Antibody recognition of a Methanobrevibacter transcriptional regulator

An isoleucine in a loop of the target, a transcriptional regulator from Methanobrevibacter, marks the place where the heavy and light chains of an antibody Fv converge. All structures and outcomes described here are computational predictions of binding, and none is an experimental measurement.

The target sequence is: MISKEEKLSLAAYVITSTYREKALTVLNENGTMIPKYIAEKCHVRSNHISKTLKELKTHDLIVCINEEAHKGRVYQITPLGCEIISLIPTIKGKTRTELNDLGEVEMK

The starting antibody, numbered sequentially along each chain, is: VH: EVQLVESGGGLVQPGGSLRLSCAASGFTFSDNSMHWVRQAPGKGLEWVASINVEIDFTSYADSVKGRFTISADTSKNTAYLQMNSLRAEDTAVYYCARNETFRGGGVAGSGYIDYWGQGTLVTVSS VL: DIQMTQSPSSLSASVGDRVTITCRASQSIGTYLAWYQQKPGKAPKLLIYSASNLQSGVPSRFSGSRSGTDFTLTISSLQPEDFATYYCQQALNYLTFTFGQGTKVEIK

Predicted structure:
């Protein structure tokens, strides 16, 4: 179980990248999706979405439920991802410097 | 108009097998996930299995894993549930259900089930 | 697995009453919660998706709300046709969908 401070750091990590924030938000609002539709909903190119999904997955904010698939990998938000989304409003007023500091301190 | 019509239910002895069918119409079968949800007499709803053939996706409840197999034939717009090694606790009405999945938006992005069939009764009894 | 604890298991109310049914998730599920209505001898019908969004054709007397992991279905003015059993369902974990045990609503 991670601390409240670590969760705030994850929230900052998410919003300091437009791609991470868009992708996590899309999955939170739209459910279980494949990368093609995530990219479409985010209005980003597919190669950017792949890197972004890997970053979110590395931090357990999302999960791929069929890792073995050659195509049609399906992603969903985790309970932690849902919690992080709910924390974003509490840090939206911080400056870019404050967010970078917060994200750096809690990211291993 | 979306329609889901289940068939294949009946009386079967413990240890036996049965295959349920769900004939679907009124929607693009390949854009949807198909589900089986069961309800034992006087009890609540229990999800059983899901399939989406476009992305080679299947999943099963722990209670049926290894005994039940979900499949689909897109040329016939039909989903199937092969039930093996049946037990008395498998006695239920089995509903076929669907949702549009993996495209996002509204009910289409997750496991919200917006269309249900009428159900078919499976009774597992000596 | 994410467990859904629904309460009460049954209730009786008069036409015109305000009725509240609650559902609690064992983990954070964000807004991934649906409510279904099932009348005797019939298949369930989707009422509410994403915790608070009314499905098309559902009367406005039905509403849903969320506070953390607690979810509420409210019928603002109970009608005779609302005699039914109501189920919540978590839709976050696509691999292990779970339903609450149901709440039977009886009209006095």
């Amino acid at each position: 179980m991670i601390s409240k401070e670590e969760k705030l750091s994850l929230a900052a990590y998410v919003i300091t990248s437009t791609y991470r924030e868009k992708a996590l938000t899309v999955l939170n609002e739209n459910g279980t999706m494949i990368p093609k539709y995530i990219a479409e909903k985010c209005h980003v190119r597919s190669n950017h979405i792949s890197k972004t999904l890997k970053e979110l997955k590395t931090h357990d904010l999302i999960v791929c439920i069929n890792e073995e698939a050659h195509k049609g990998r399906v992603y969903q938000i985790t309970p932690l991802g849902c919690e992080i989304i709910s924390l974003i409003p509490t840090i939206k007023g911080k400056t870019r410097t404050e967010l970078n500091d917060l994200g750096e301190v809690e990211m291993k | 108009e979306v329609q889901l019509v289940e068939s294949g239910g009946g009386l079967v002895q413990p240890g036996g097998s049965l295959r349920l069918s769900c004939a679907a119409s009124g929607f693009t079968f390949s854009d949807n996930s198909m589900h089986w949800v069961r309800q034992a007499p006087g009890k609540g709803l229990e999800w059983v299995a899901s399939i989406n053939v476009e992305i080679d996706f299947t999943s099963y409840a722990d209670s049926v894993k290894g005994r039940f197999t979900i499949s689909a034939d897109t040329s016939k717009n039909t989903a199937y549930l092969q039930m093996n090694s049946l037990r008395a606790e498998d006695t239920a009405v089995y509903y076929c259900a669907r949702n549009e999945t993996f495209r996002g938006g509204g009910v289409a992005g997750s496991g919200y089930i917006d269309y249900w069939g009428q159900g078919t009764l499976v009774t597992v009894s000596s | 697995d994410i467990q859904m604890t629904q309460s009460p298991s049954s209730l009786s109310a008069s036409v015109g009453d305000r009725v509240t049914i609650t559902c609690r998730a064992s983990q954070s599920i964000g807004t991934y919660l649906a409510w279904y209505q099932q009348k005797p001898g019939k298949a369930p019908k989707l009422l509410i998706y994403s915790a608070s969004n009314l499905q098309s054709g559902v009367p406005s007397r039905f509403s849903g709300s969320r506070s953390g992991t607690d979810f509420t279905l409210t019928i603002s003015s109970l009608q005779p046709e609302d005699f039914a059993t109501y189920y919540c369902q978590q839709a976050l974990n696509y691999l292990t969908f779970t339903f609450g045990q149901g709440t039977k609503v009886e009209i006095k």

That isoleucine, target Ile65, meets heavy-chain Phe57 and light-chain Tyr94 and Leu95. The light chain also covers target Gln76, Pro79 and Cys82, while the glycine-rich third heavy-chain loop, CDR-H3, runs past target Asn30, Thr32 and Tyr37. Each design is compared with the baseline, the best sequence so far.

The substitution heavy-chain Val107Trp is predicted to stabilize the complex. Valine has no lasting contact, whereas tryptophan rests against target Thr32, Met33 and Val74. The antibody shifts, heavy-chain Phe102 leaves target Thr32 and Val74, and heavy-chain Arg103 loses its hydrogen bond to target Tyr37. The broad indole ring plausibly buries enough surface to repay these losses. This design becomes the baseline.

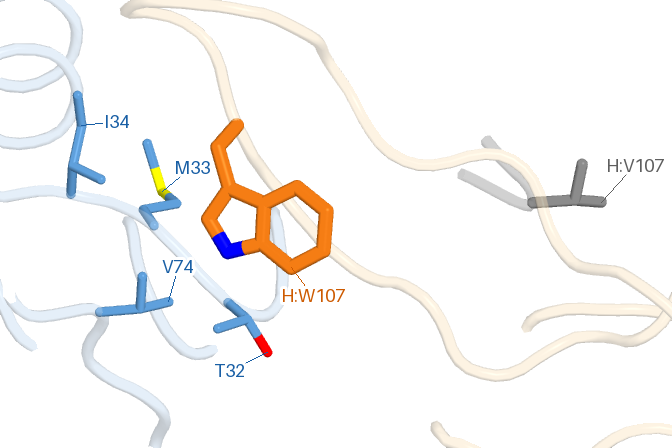
Heavy-chain Val107Trp is shown with the old antibody laid onto the new pose, the old side chain gray, the new one orange, and target Thr32, Met33, Ile34 and Val74 blue. These views use one predicted model apiece and draw its polar contacts as dashes; the discussion ignores those that don't recur across predictions.

Together, heavy-chain Gly106Ile and Gly109Leu are predicted to stabilize the complex. Position 106, previously without a steady partner, now reaches target Asn30 and Lys41. Position 109 goes from grazing target Thr32 to lying against it, with a hydrogen bond between their backbones. Replacing glycines may both add buried surface and stiffen the loop, though neither substitution can be credited alone. Both are carried forward.

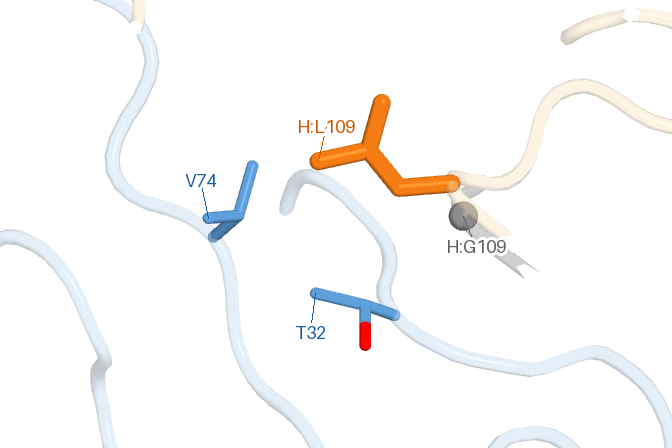
Heavy-chain Gly109Leu appears beside target Thr32 and Val74.

Light-chain Leu92Pro is predicted to destabilize the complex severely. Leucine sits against target Pro79 and Cys82, but the proline design has no reliable bound arrangement, so its contacts are unknown. Proline's shorter reach and restricted backbone may both be responsible. Leucine stays.

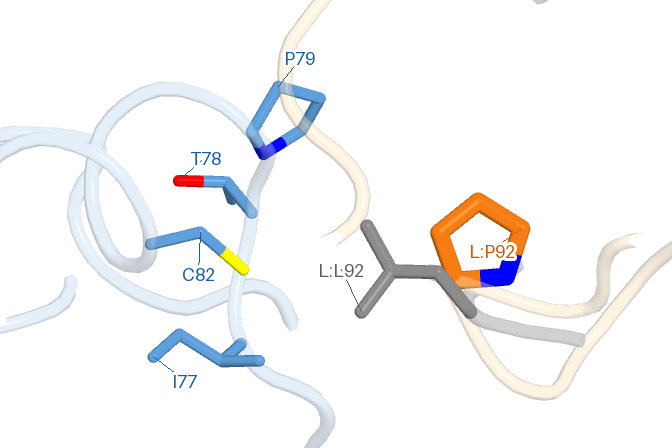
Light-chain Leu92Pro is overlaid on the earlier pose, near target Ile77, Thr78, Pro79 and Cys82.

With heavy-chain Phe57Lys, the prediction is a large destabilization. The phenyl ring covers target Ile65 and Asn66, while the lysine design cannot be placed with confidence. A flexible, charged side chain is probably a poor partner for the nonpolar isoleucine, and the baseline is unchanged.

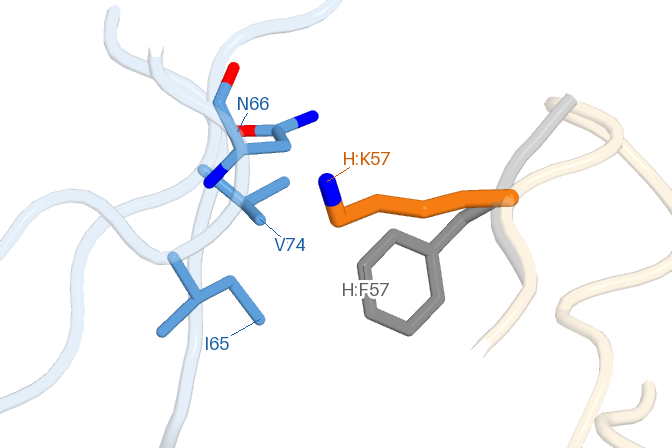
Heavy-chain Phe57Lys is superimposed on the earlier pose, with target Ile65, Asn66 and Val74.

Light-chain Leu92Gly is predicted to destabilize the complex. Glycine gives up the contacts with target Pro79 and Cys82, and light-chain Gln27 and Ser28 also come away from that proline. This suggests that leucine, which is retained, both fills a hydrophobic patch and helps seat the neighbouring loop.

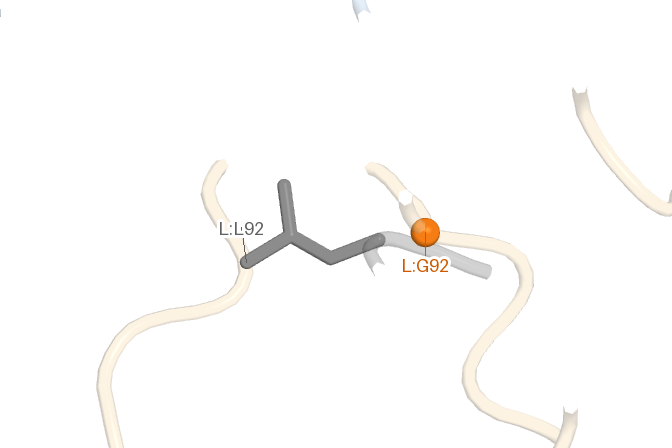
Light-chain Leu92Gly is shown with the old antibody laid onto the new pose and no target residue near enough to draw.

A design combining heavy-chain Phe57Tyr and light-chain Tyr32Thr is predicted to destabilize the complex greatly. In the baseline, the phenylalanine touches target Ile65 and Asn66, and the tyrosine hydrogen-bonds to the target backbone at Leu27, Asn28, Asn30 and Gly31. No dependable structure emerges for the pair. Threonine may fall short of that backbone, or the added hydroxyl at heavy-chain position 57 may fit poorly. Neither is kept.

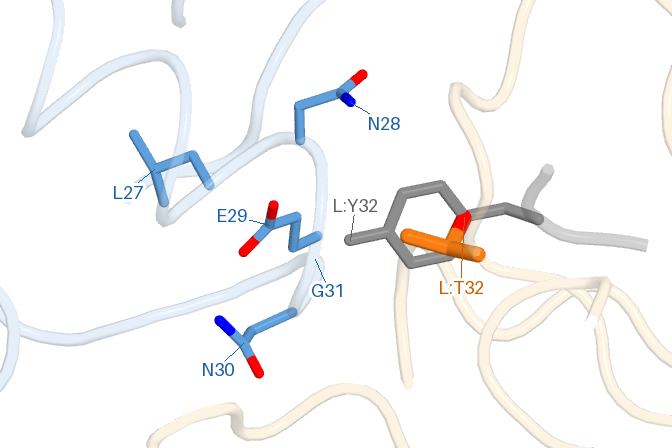
Light-chain Tyr32Thr faces the target segment from Leu27 to Gly31.

Light-chain Tyr94His is predicted to destabilize the complex. Histidine preserves the backbone hydrogen bond to target Gln76 and adds a bond to target Thr32, but loses the tyrosine's contact with target Ile65. The new polar interaction apparently does not make up for the lost hydrophobic cover, and tyrosine remains.

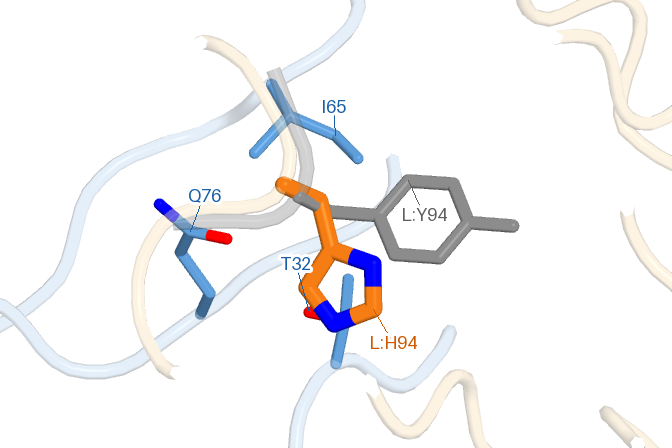
Light-chain Tyr94His is drawn among target Thr32, Ile65 and Gln76.

The same exchange at another position, light-chain Tyr32His, is predicted to stabilize the complex. Of the tyrosine's hydrogen bonds to the target backbone, histidine keeps only the one to Asn28, and the packing against target Asn28 and Gly31 disappears. The contacts do not explain the gain, although a smaller polar ring might sit more comfortably here. Histidine joins the baseline.

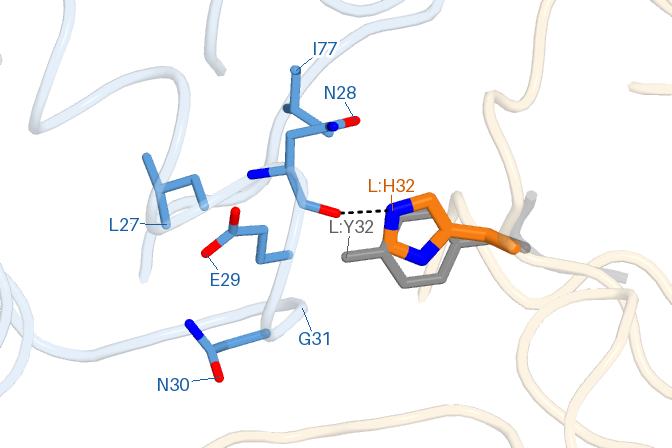
Light-chain Tyr32His is seen with target Leu27 through Gly31 and Ile77.

Heavy-chain Ala108Phe is predicted to destabilize the complex sharply. Alanine fits against target Asn30, whereas phenylalanine only brushes target Asn30, Thr32 and Met33. Heavy-chain Phe102 also loses the contact it has in the baseline with target Tyr37. The ring seems to find no pocket and to disturb the loop, so alanine is kept.

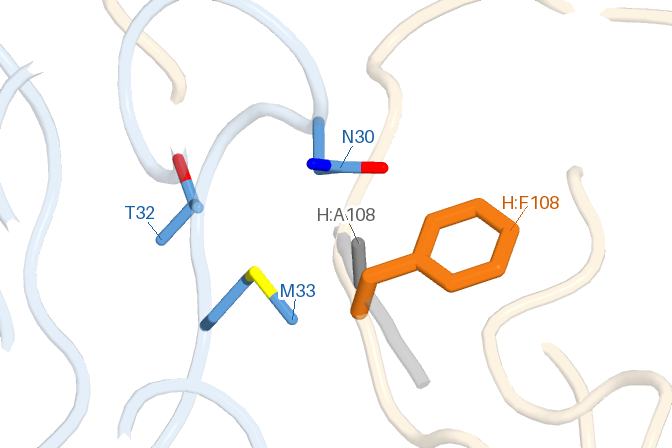
Heavy-chain Ala108Phe lies near target Asn30, Thr32 and Met33.

Pairing heavy-chain Leu109Arg with light-chain Ser28Ala is predicted to destabilize the complex. Arginine abandons the leucine's packing and backbone hydrogen bond at target Thr32, pairing instead with the backbone of target Asn30. Alanine touches target Pro79 and Glu83 just as serine does. The arginine is therefore the likelier cause, though it is not tested alone. The baseline stands.

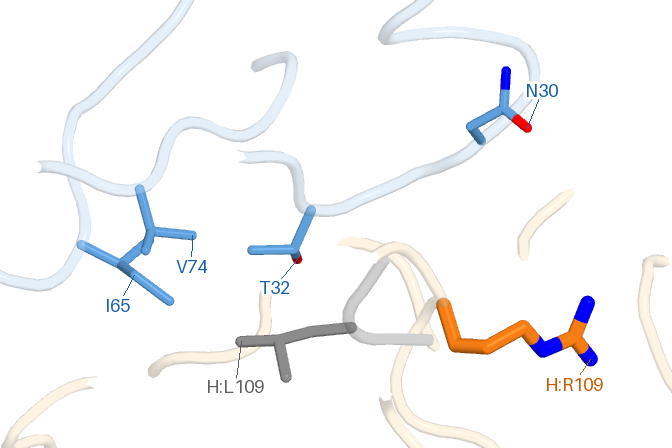
Heavy-chain Leu109Arg is shown with target Asn30, Thr32, Ile65 and Val74.

Heavy-chain Ile55Val and Phe57Leu together leave the predicted stability about the same. Valine retains the isoleucine's contact with target Val74, while leucine only skims target Ile65 and Asn66 in place of the ring's firmer contact with Ile65. Somewhat smaller side chains appear tolerable here when they remain hydrophobic. The pair is not adopted.

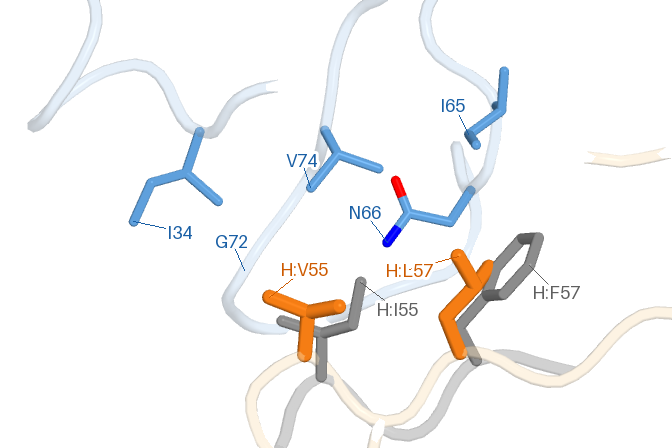
Heavy-chain Ile55Val and Phe57Leu appear with target Ile34, Ile65, Asn66, Gly72 and Val74.

For heavy-chain Ala108Ser with light-chain Leu92Tyr, a large destabilization is predicted. Serine trades the alanine's packing for hydrogen bonds to the target backbone at Asn30 and Thr32. Tyrosine leaves the leucine's patch on target Pro79 and Cys82 for target Gln76 and Ile77, bonding to the latter's backbone. Meanwhile, light-chain Asn93 and Tyr94 lose their hydrogen bonds to target Gln76. The new bonds seem to cost a better existing arrangement, but the blame cannot be divided, and both substitutions are dropped.

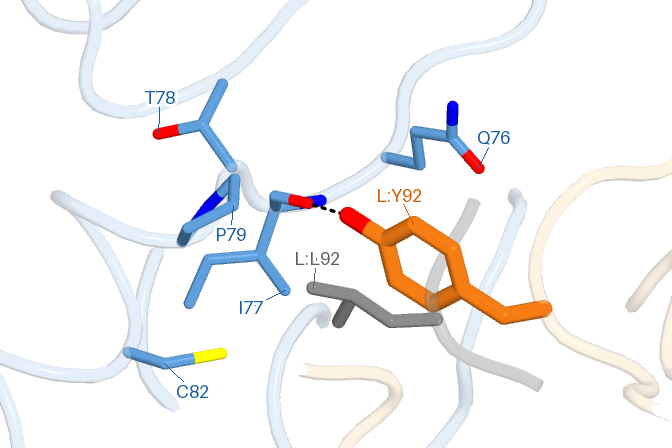
Light-chain Leu92Tyr is drawn beside target Gln76 through Pro79 and Cys82.

Heavy-chain Trp107Tyr and Leu109Gly are jointly predicted to destabilize the complex strongly. In the current baseline, tryptophan spans target Met33, Ile34, Tyr37 and Val74, whereas tyrosine makes only glancing contact with target Thr32. Glycine still hydrogen-bonds to that threonine through its backbone but lacks the leucine's packing. Lost nonpolar contact at either position could contribute, and neither substitution is retained.

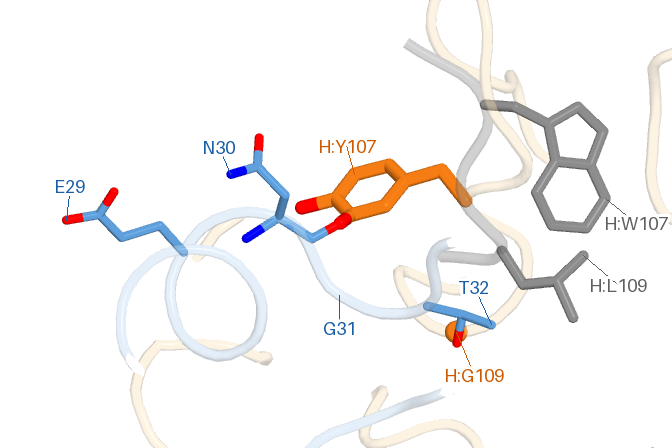
Heavy-chain Trp107Tyr and Leu109Gly are shown by target Glu29 through Thr32, with the old antibody laid onto the new pose.

The combination of heavy-chain Trp107Phe and light-chain Ile29Gln is predicted to destabilize the complex greatly. Phenylalanine holds on to target Ile34 and Tyr37 but misses Met33 and Val74. Glutamine, like the isoleucine before it, scarcely reaches target Cys82. The smaller ring may be unable to bridge the patch, although a polar residue at the usually inward-facing light-chain position 29 could also unsettle its loop. The baseline is kept.

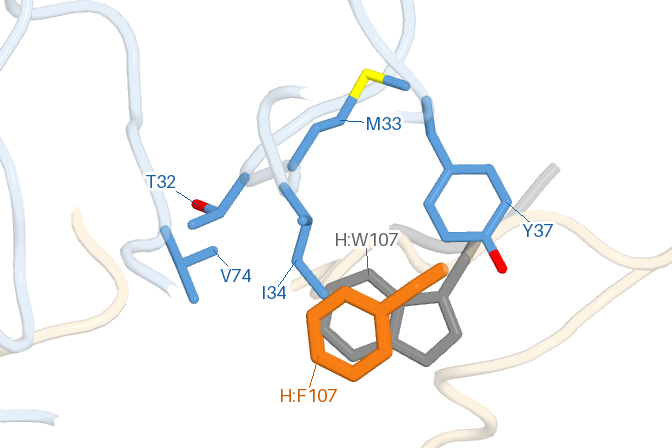
Heavy-chain Trp107Phe sits among target Thr32, Met33, Ile34, Tyr37 and Val74.

The best design carries heavy-chain Gly106Ile, Val107Trp and Gly109Leu with light-chain Tyr32His. Its interface is modelled with confidence, and its complex is predicted to be far more stable than the starting one.

Its sequence is: VH: EVQLVESGGGLVQPGGSLRLSCAASGFTFSDNSMHWVRQAPGKGLEWVASINVEIDFTSYADSVKGRFTISADTSKNTAYLQMNSLRAEDTAVYYCARNETFRGGIWALSGYIDYWGQGTLVTVSS VL: DIQMTQSPSSLSASVGDRVTITCRASQSIGTHLAWYQQKPGKAPKLLIYSASNLQSGVPSRFSGSRSGTDFTLTISSLQPEDFATYYCQQALNYLTFTFGQGTKVEIK

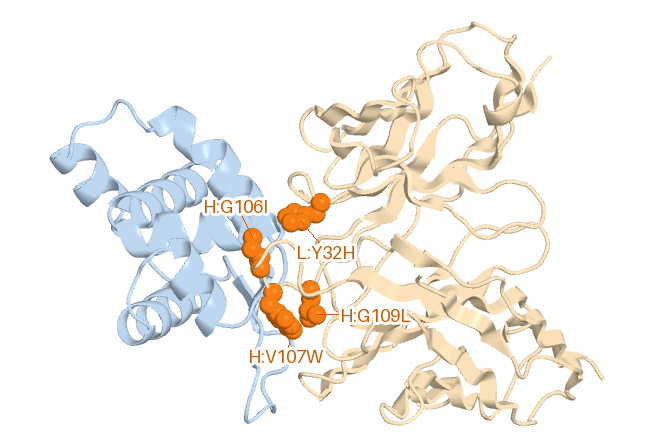
The whole final complex shows the target in pale blue and the antibody in pale orange, with side chains that differ from the start as orange spheres.

Against this target, the predictions favor a CDR-H3 that presents broad hydrophobic side chains. Tryptophan at heavy-chain position 107 bridges target Met33, Ile34, Tyr37 and Val74. Aliphatic residues at heavy-chain positions 106 and 109, favored as a pair, cover target Asn30, Lys41 and Thr32, while heavy-chain position 108 does best as alanine among those tried. Heavy-chain positions 55 and 57 suit nonpolar residues against target Val74 and Ile65, with some latitude in size.

In the light chain, the predictions prefer Leu92 against target Pro79 and Cys82, Tyr94 over target Ile65, and His32 at the backbone of target Asn28, with the hydrogen bonds to target Gln76 left intact. They disfavor lysine at heavy-chain position 57, a bulky ring at heavy-chain position 108, and glycine or proline at light-chain position 92. Less certainly, since the evidence comes from paired substitutions, they also disfavor smaller rings at heavy-chain position 107 and arginine at heavy-chain position 109. Designs that give up established hydrophobic packing for new hydrogen bonds are consistently predicted to bind less well.